The target is a bacterial DUF2283 domain-containing protein.

Target sequence: MVYALWDTRTTNLVAAYDTEKEALELVLHGIERNGPRDTDTLVLEVEDEDGELVFTVQGQALAELARKRLRETRIAG

Starting nanobody (VHH), numbered sequentially along the chain: QVQLQESGGGLVQAGGSLRLSCAASGSILNQIKFTWYRQAPGKQREWVATMYNEEIIRYASSVEGRFTLSRDNAKNTVYLQMNSLKPEDTAVYYCNLTIFRSDYWGQGTQVTVSS

The two are predicted to dock like this:
């Protein structure tokens, strides 16, 4: 799986990672630095090893997903 | 406004090497998804390799270990180094550049591998 973050305003690929954790950590860092609306122009696209889109989330849903993963990490340990 | 020009194709003997180039025109920074595809006569187009950035690069199993993607940002050019070529690598090779929700395609370059 490849986790690609796109900016819809510039149309650029912001970052790409091997793991969901790395991608969502970048999202959380942006919210912390720039505020809760930092994700308004972000899209996460998850692609399989053949480049097929298997999952996408953007905007506030992306912010919520990133926060959910942080809570799960703390609870697990 | 993005235009792609492939080059570097040709005729080569099995076991040989070629380097394909895809030169992009316009203001293209290092934050672009780049893909090579190939299509042999009578076959479906096949994914070859994708570069998301210099750290995240993916290859089809049929070419992994033999083909290498790289880019030169100063020249706005991406490369496909093809080593240990086989007759089954014979195809037209296409470069594809993706920005969010838009794809740009080159016209393709022919690679022919003879035994």
């Amino acid at each position: 799986m490849v986790y690609a973050l796109w900016d819809t305003r510039t149309t650029n690929l912001v970052a790409a990672y091997d793991t969901e954790k790395e991608a969502l950590e970048l999202v959380l860092h942006g919210i912390e630095r720039n505020g809760p609306r930092d994700t308004d122009t972000l899209v996460l696209e998850v692609e399989d090893e053949d480049g097929e889109l298997v999952f996408t989330v953007q905007g506030q849903a992306l912010a919520e997903l990133a926060r959910k993963r942080l809570r799960e990490t703390r609870i697990a340990g | 406004q993005v235009q792609l020009q492939e080059s570097g194709g040709g005729l080569v003997q099995a076991g040989g090497s070629l380097r394909l180039s895809c030169a992009a025109s316009g203001s293209i920074l290092n934050q672009i998804k780049f893909t090579w595809y190939r299509q042999a006569p009578g076959k479906q187009r096949e994914w070859v390799a994708t570069m998301y950035n210099e750290e995240i690069i993916r290859y089809a199993s049929s070419v992994e270990g033999r083909f290498t993607l790289s880019r030169d940002n100063a020249k706005n050019t991406v490369y496909l180094q093809m080593n240990s070529l086989k007759p089954e690598d014979t195809a037209v090779y296409y470069c594809n550049l993706t920005i969010f929700r838009s794809d740009y395609w080159g016209q393709g370059t022919q690679v022919t591998v003879s035994s």

All structures and binding outcomes here are computer predictions, not measurements.

What does F100->V do? The binder's F100, in CDR3, rests against the target's W6, T8, T11 and V43, and forms a backbone-to-backbone hydrogen bond with T11.

Result: Predicted binding is greatly reduced from the starting design, which remains the running best. The variant has no reliable modelled placement. Valine is hydrophobic too, but probably too short to cover the surface the ring does.

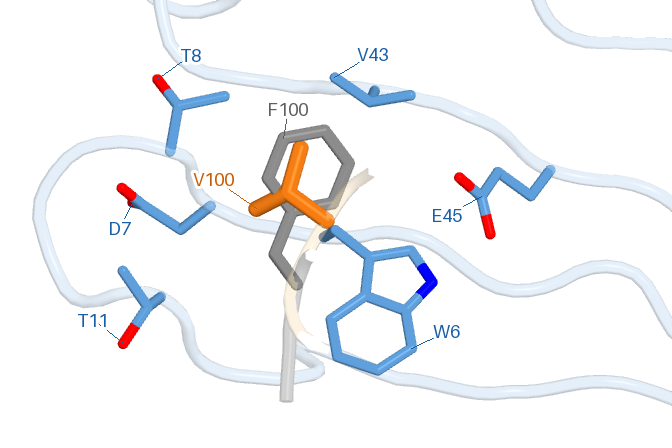
F100->V near target W6, T8, T11 and V43, with the old side chain gray, the new one orange and the target's residues blue. In every panel, a dashed line is a polar contact in that particular model; only those that persist from model to model count as bonds in the text.

How does Y52->F compare? The binder's Y52, in CDR2, lies against the target's V2, A16 and E47 and hydrogen-bonds to E47.

Result: Predicted binding is essentially unchanged, and the running best keeps tyrosine. F52 loses the hydrogen bond but retains those neighbors and also meets the target's A4 and L13. Either the hydroxyl contributes little or the added nonpolar contact offsets its loss.

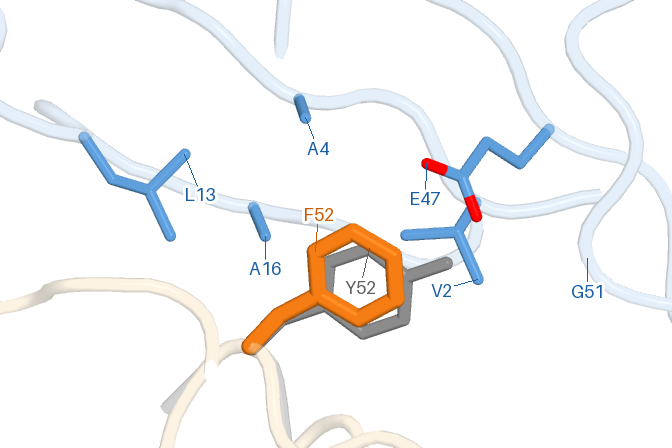
Y52->F beside target V2, A4, L13, A16 and E47.

What happens with Y52->D + I56->S + R58->L, all in CDR2? Alongside Y52, the binder's I56 touches the target's V2, A16 and Y17, while its R58 touches V2 and forms salt bridges with D18 and E49.

Result: The calculation strongly disfavors this variant and cannot place it with confidence. Losing nonpolar bulk, removing a positive charge and putting aspartate near the target's E47 could each contribute.

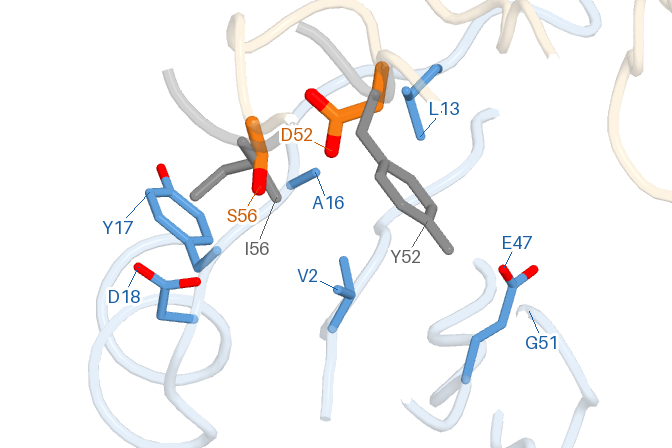
Y52->D + I56->S, laid onto the earlier design's pose, near target V2, A16, Y17 and E47.

And Y52->W + R58->S + T98->K? The binder's Y52 and R58 meet the target around V2 and its acidic neighbors, whereas T98, in CDR3, only grazes the target's W6.

Result: Predicted binding falls sharply, and no dependable complex emerges. Serine cannot replace arginine's salt bridges, and the larger residues at 52 and 98 may crowd the interface, but their effects cannot be separated.

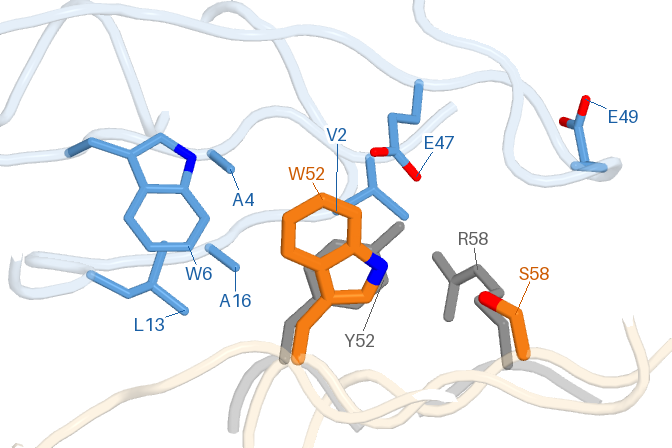
Y52->W + R58->S near target V2, A16, E47 and E49.

How does Y52->P + R58->K + F100->Y fare? These binder positions supply the ring beside the target's A16, the salt bridges to D18 and E49, and the ring against W6.

Result: This variant is heavily disfavored by the calculation, with its position on the target unresolved. Two mutations are chemically mild, but proline removes a ring and may distort the CDR2 backbone. It is a plausible cause, though not an isolated one.

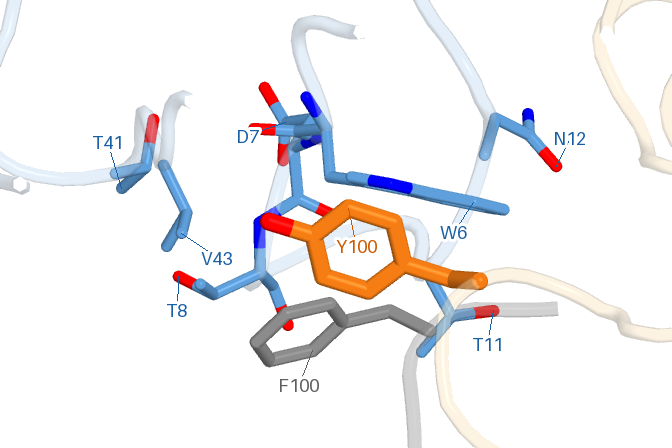
F100->Y, laid onto the earlier design's pose, near target W6, T8, T11 and V43.

What about R58->I alone? The binder's arginine touches the target's V2 and pairs with D18 and E49, both in loops.

Result: Predicted binding is much reduced, and the model finds no convincing arrangement. Isoleucine could suit a valine neighbor but offers nothing to acidic side chains, so arginine's charge and reach likely matter.

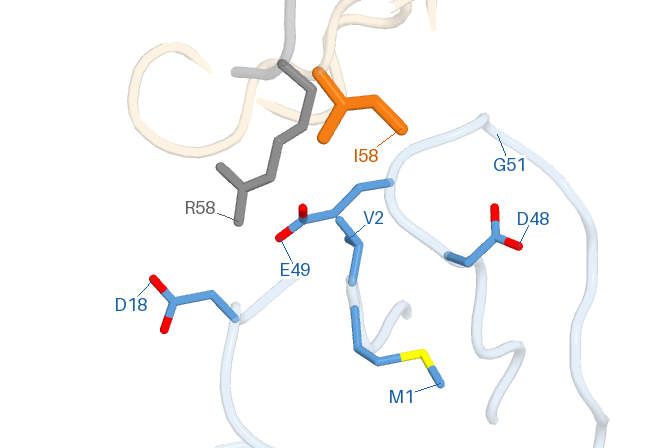
R58->I near target V2, D18 and E49.

What follows from K33->H + I99->Y + F100->W? The binder's K33, in CDR1, lies against the target's W6 and forms a salt bridge with E47. In CDR3, I99 touches the target's T11, next to the F100 site.

Result: The calculation is strongly against this combination and leaves its docking uncertain. Histidine is shorter than lysine and mostly uncharged, so it probably cannot keep the salt bridge. The bulkier CDR3 rings may also fit poorly.

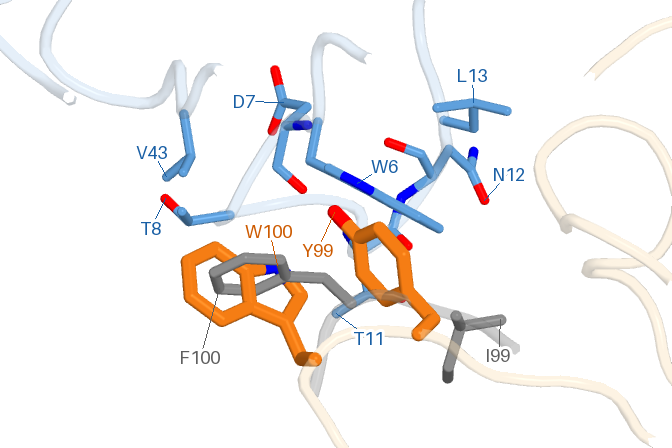
F100->W + I99->Y, laid onto the earlier design's pose, near target W6, T8, T11 and V43.

How about K33->I + T98->I + F100->T? All three original binder residues border the target's W6, T98 only faintly, and K33 also pairs with the target's E47.

Result: Predicted binding drops steeply, with no trustworthy pose. Short, branched side chains probably replace neither the lysine's charge nor the ring's broad face, though no single mutation can be blamed.

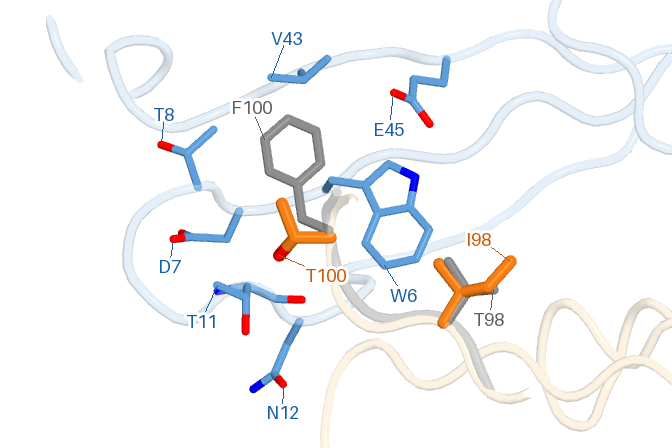
F100->T + T98->I, laid onto the earlier design's pose, near target W6, T8, T11 and V43.

What does R58->G + I99->M + F100->L give? The binder's R58 pairs with the target's D18 and E49, while I99 and F100 meet the loop containing the target's T11.

Result: Predicted binding is far weaker, and the complex is poorly defined. Glycine removes the charged side chain, which may be enough given R58->I. The variant therefore says little about methionine or leucine.

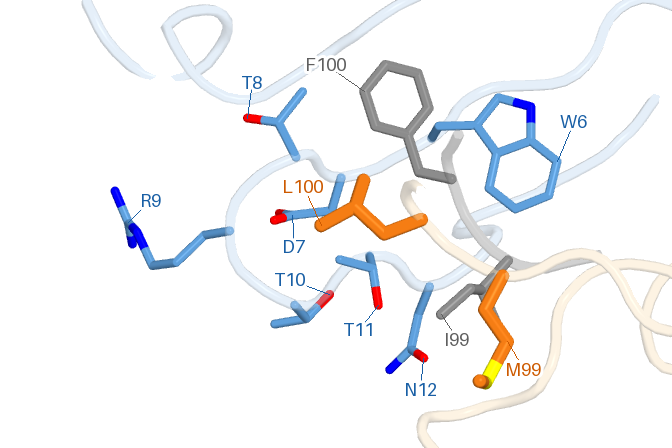
F100->L + I99->M, laid onto the earlier design's pose, near target W6, T8 and T11.

What is the effect of F100->N alone? It puts a polar amide where the binder's ring covers the target's W6, T8, T11 and V43.

Result: The calculation strongly disfavors it and settles on no reliable placement. Together with F100->V, this suggests that a small side chain, polar or nonpolar, cannot fill this site.

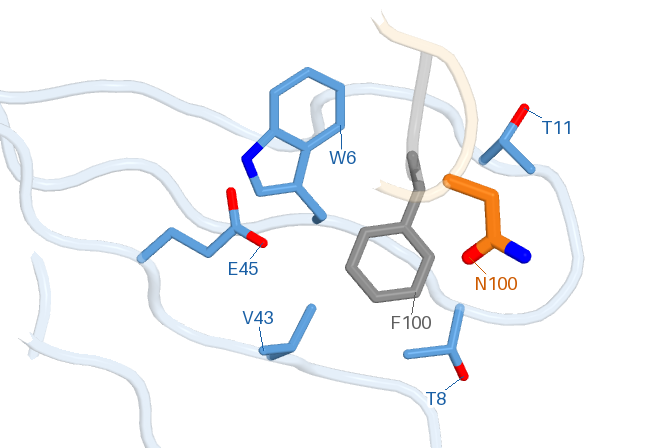
F100->N near target W6, T8, T11 and V43.

What does T98->A do? The binder's threonine, in CDR3, makes only marginal contact with the target's W6.

Result: Predicted binding is improved, and this variant becomes the running best. A98 also just brushes W6, so the contacts do not explain the gain. A smaller side chain might let CDR3 settle more easily.

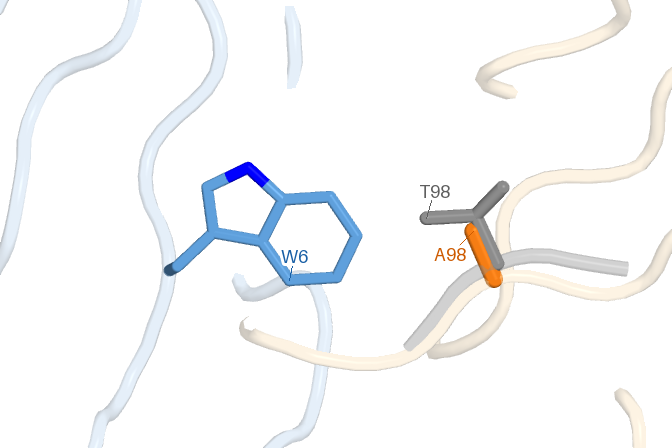
T98->A beside target W6.

With A98 in place, how does L29->N + N30->D + Q31->N in CDR1 compare? The binder's L29 and N30 make no lasting target contact. Its Q31 now touches the target's N12 and shares a backbone hydrogen bond with L13.

Result: The calculation favors this variant, and all three mutations join A98 in the running best. N31 lies along the target's L13, V14 and A15 and hydrogen-bonds to the V14 backbone. N29 grazes the target's N12, and D30 stays free. The binder's Y52 gains contact with L13, while its I56 loses A16. The shorter amide at 31 may fit the target's strand better, but the credit belongs to the set.

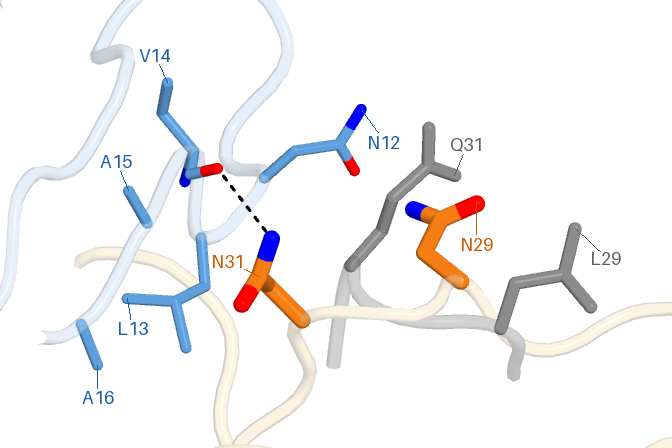
Q31->N + L29->N, with the old binder laid onto the new pose, near target N12, L13, V14 and A15.

What happens with I56->H + F100->Y + D103->E? In the running best, the binder's I56 touches the target's V2, Y17 and D18, and F100 keeps its site at W6. D103, in CDR3, has no persistent contact.

Result: Predicted binding is greatly reduced. H56 touches the target's A16 and Y17 and hydrogen-bonds to the A16 backbone, but leaves V2 and D18. Y100 keeps the phenylalanine's contacts, and E103 makes none. The binder's N31 gains a backbone bond with the target's L13, while Y52 loses touch with that residue. Lost nonpolar contact, or a poorly accommodated tyrosine hydroxyl, may outweigh the new bonds.

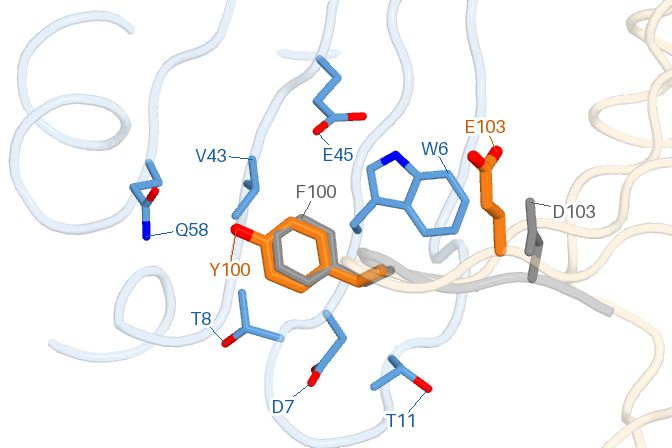
F100->Y + D103->E near target W6, T8, T11 and V43.

And I56->H + A98->K + F100->Y? The binder's A98 only skims the target's W6, F100 lies against it, and I56 meets V2, Y17 and D18.

Result: This variant is strongly disfavored by the calculation. K98 contacts the target's W6 and forms a salt bridge with E45, H56 touches Y17 and hydrogen-bonds to D18, and Y100 keeps the ring's contacts. The binder's N31 again gains the backbone bond to L13, while position 56 loses V2 and Y52 loses L13. Added polar contacts apparently do not guarantee a better prediction.

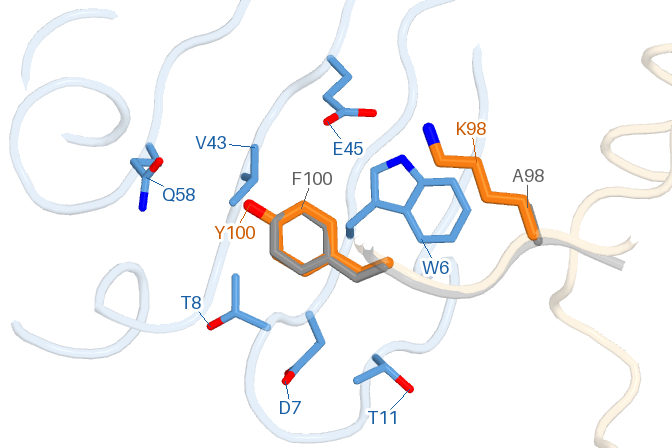
F100->Y + A98->K near target W6, T11, V43 and E45.

How does I56->H + I99->Q + F100->Y fare? Here the binder's I99, which touches the target's T11, changes along with the residues facing V2 and W6.

Result: Predicted binding is reduced, though less severely than in the previous two variants. Q99 only brushes the target's W6 and T11. H56 meets A16 and Y17 and bonds to the A16 backbone, and Y100 retains the ring's contacts. The recurring I56->H + F100->Y pair may carry a cost, but the contacts do not explain the milder drop.

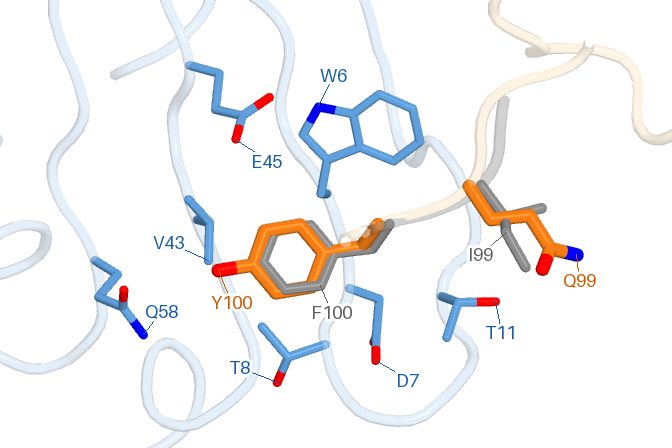
F100->Y + I99->Q near target W6, T8, T11 and V43.

What about I56->V + I99->P + F100->Y? The binder's I56 meets the target's V2, Y17 and D18, I99 meets T11, and F100 covers W6 and V43.

Result: Predicted binding is much lower than for the running best. V56 touches the target's V2, A16 and Y17, P99 only grazes W6 and T11, and Y100 keeps the ring's contacts. The binder's Y52 loses L13. Proline may constrain CDR3 unhelpfully. F100->Y is also suspect, since every variant carrying it is disfavored, but it is never tested alone.

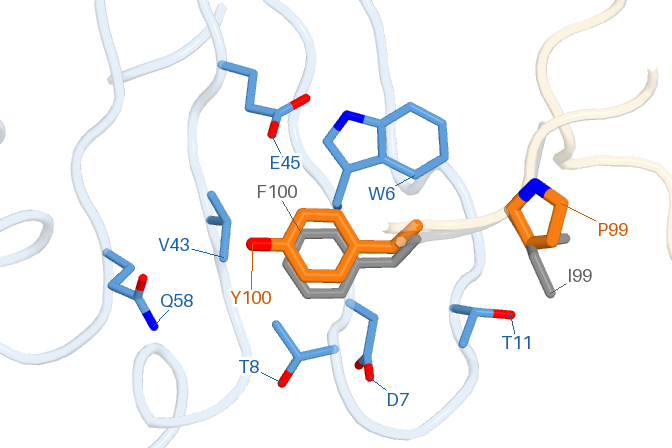
F100->Y + I99->P near target W6, T8, T11 and V43.

The best design overall carries L29->N + N30->D + Q31->N + T98->A. Its predicted binding is far better than that of the start, and its modelled interface is moderately confident.

Final sequence: QVQLQESGGGLVQAGGSLRLSCAASGSINDNIKFTWYRQAPGKQREWVATMYNEEIIRYASSVEGRFTLSRDNAKNTVYLQMNSLKPEDTAVYYCNLAIFRSDYWGQGTQVTVSS

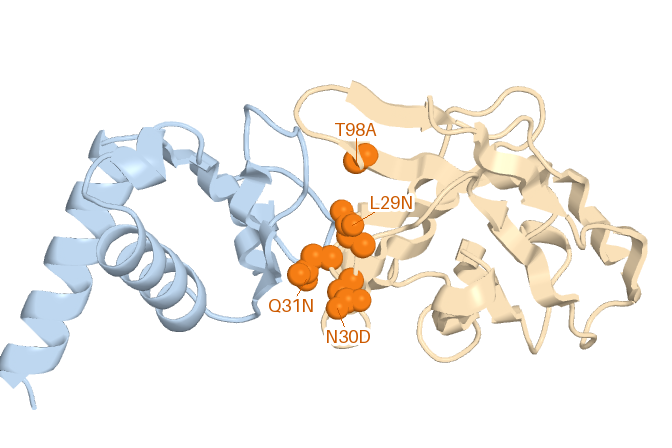
The whole final complex, with the target pale blue, the binder pale orange and the side chains that differ from the start as orange spheres.

For this target, the predictions favor phenylalanine at binder position 100, against the target's W6, T8, T11 and V43, and arginine at 58, reaching the target's D18 and E49. Single mutations support both. Position 52 accepts tyrosine or phenylalanine over the target's V2 and A16. Alanine is preferred to threonine at 98, and the CDR1 set N29, D30 and N31 is favored, with N31 bonding to the target's V14 backbone.

The binder's K33, paired with the target's E47, and its isoleucines at 56 and 99 appear worth keeping, though they are only changed in combinations. Its N53, bonded to the target's A16 backbone, and framework W47, against the target's D50, also contribute contacts but are untested. The predictions argue against small side chains at 100, loss of the arginine at 58, and combinations that replace both I56 and F100, even when they add a hydrogen bond or salt bridge.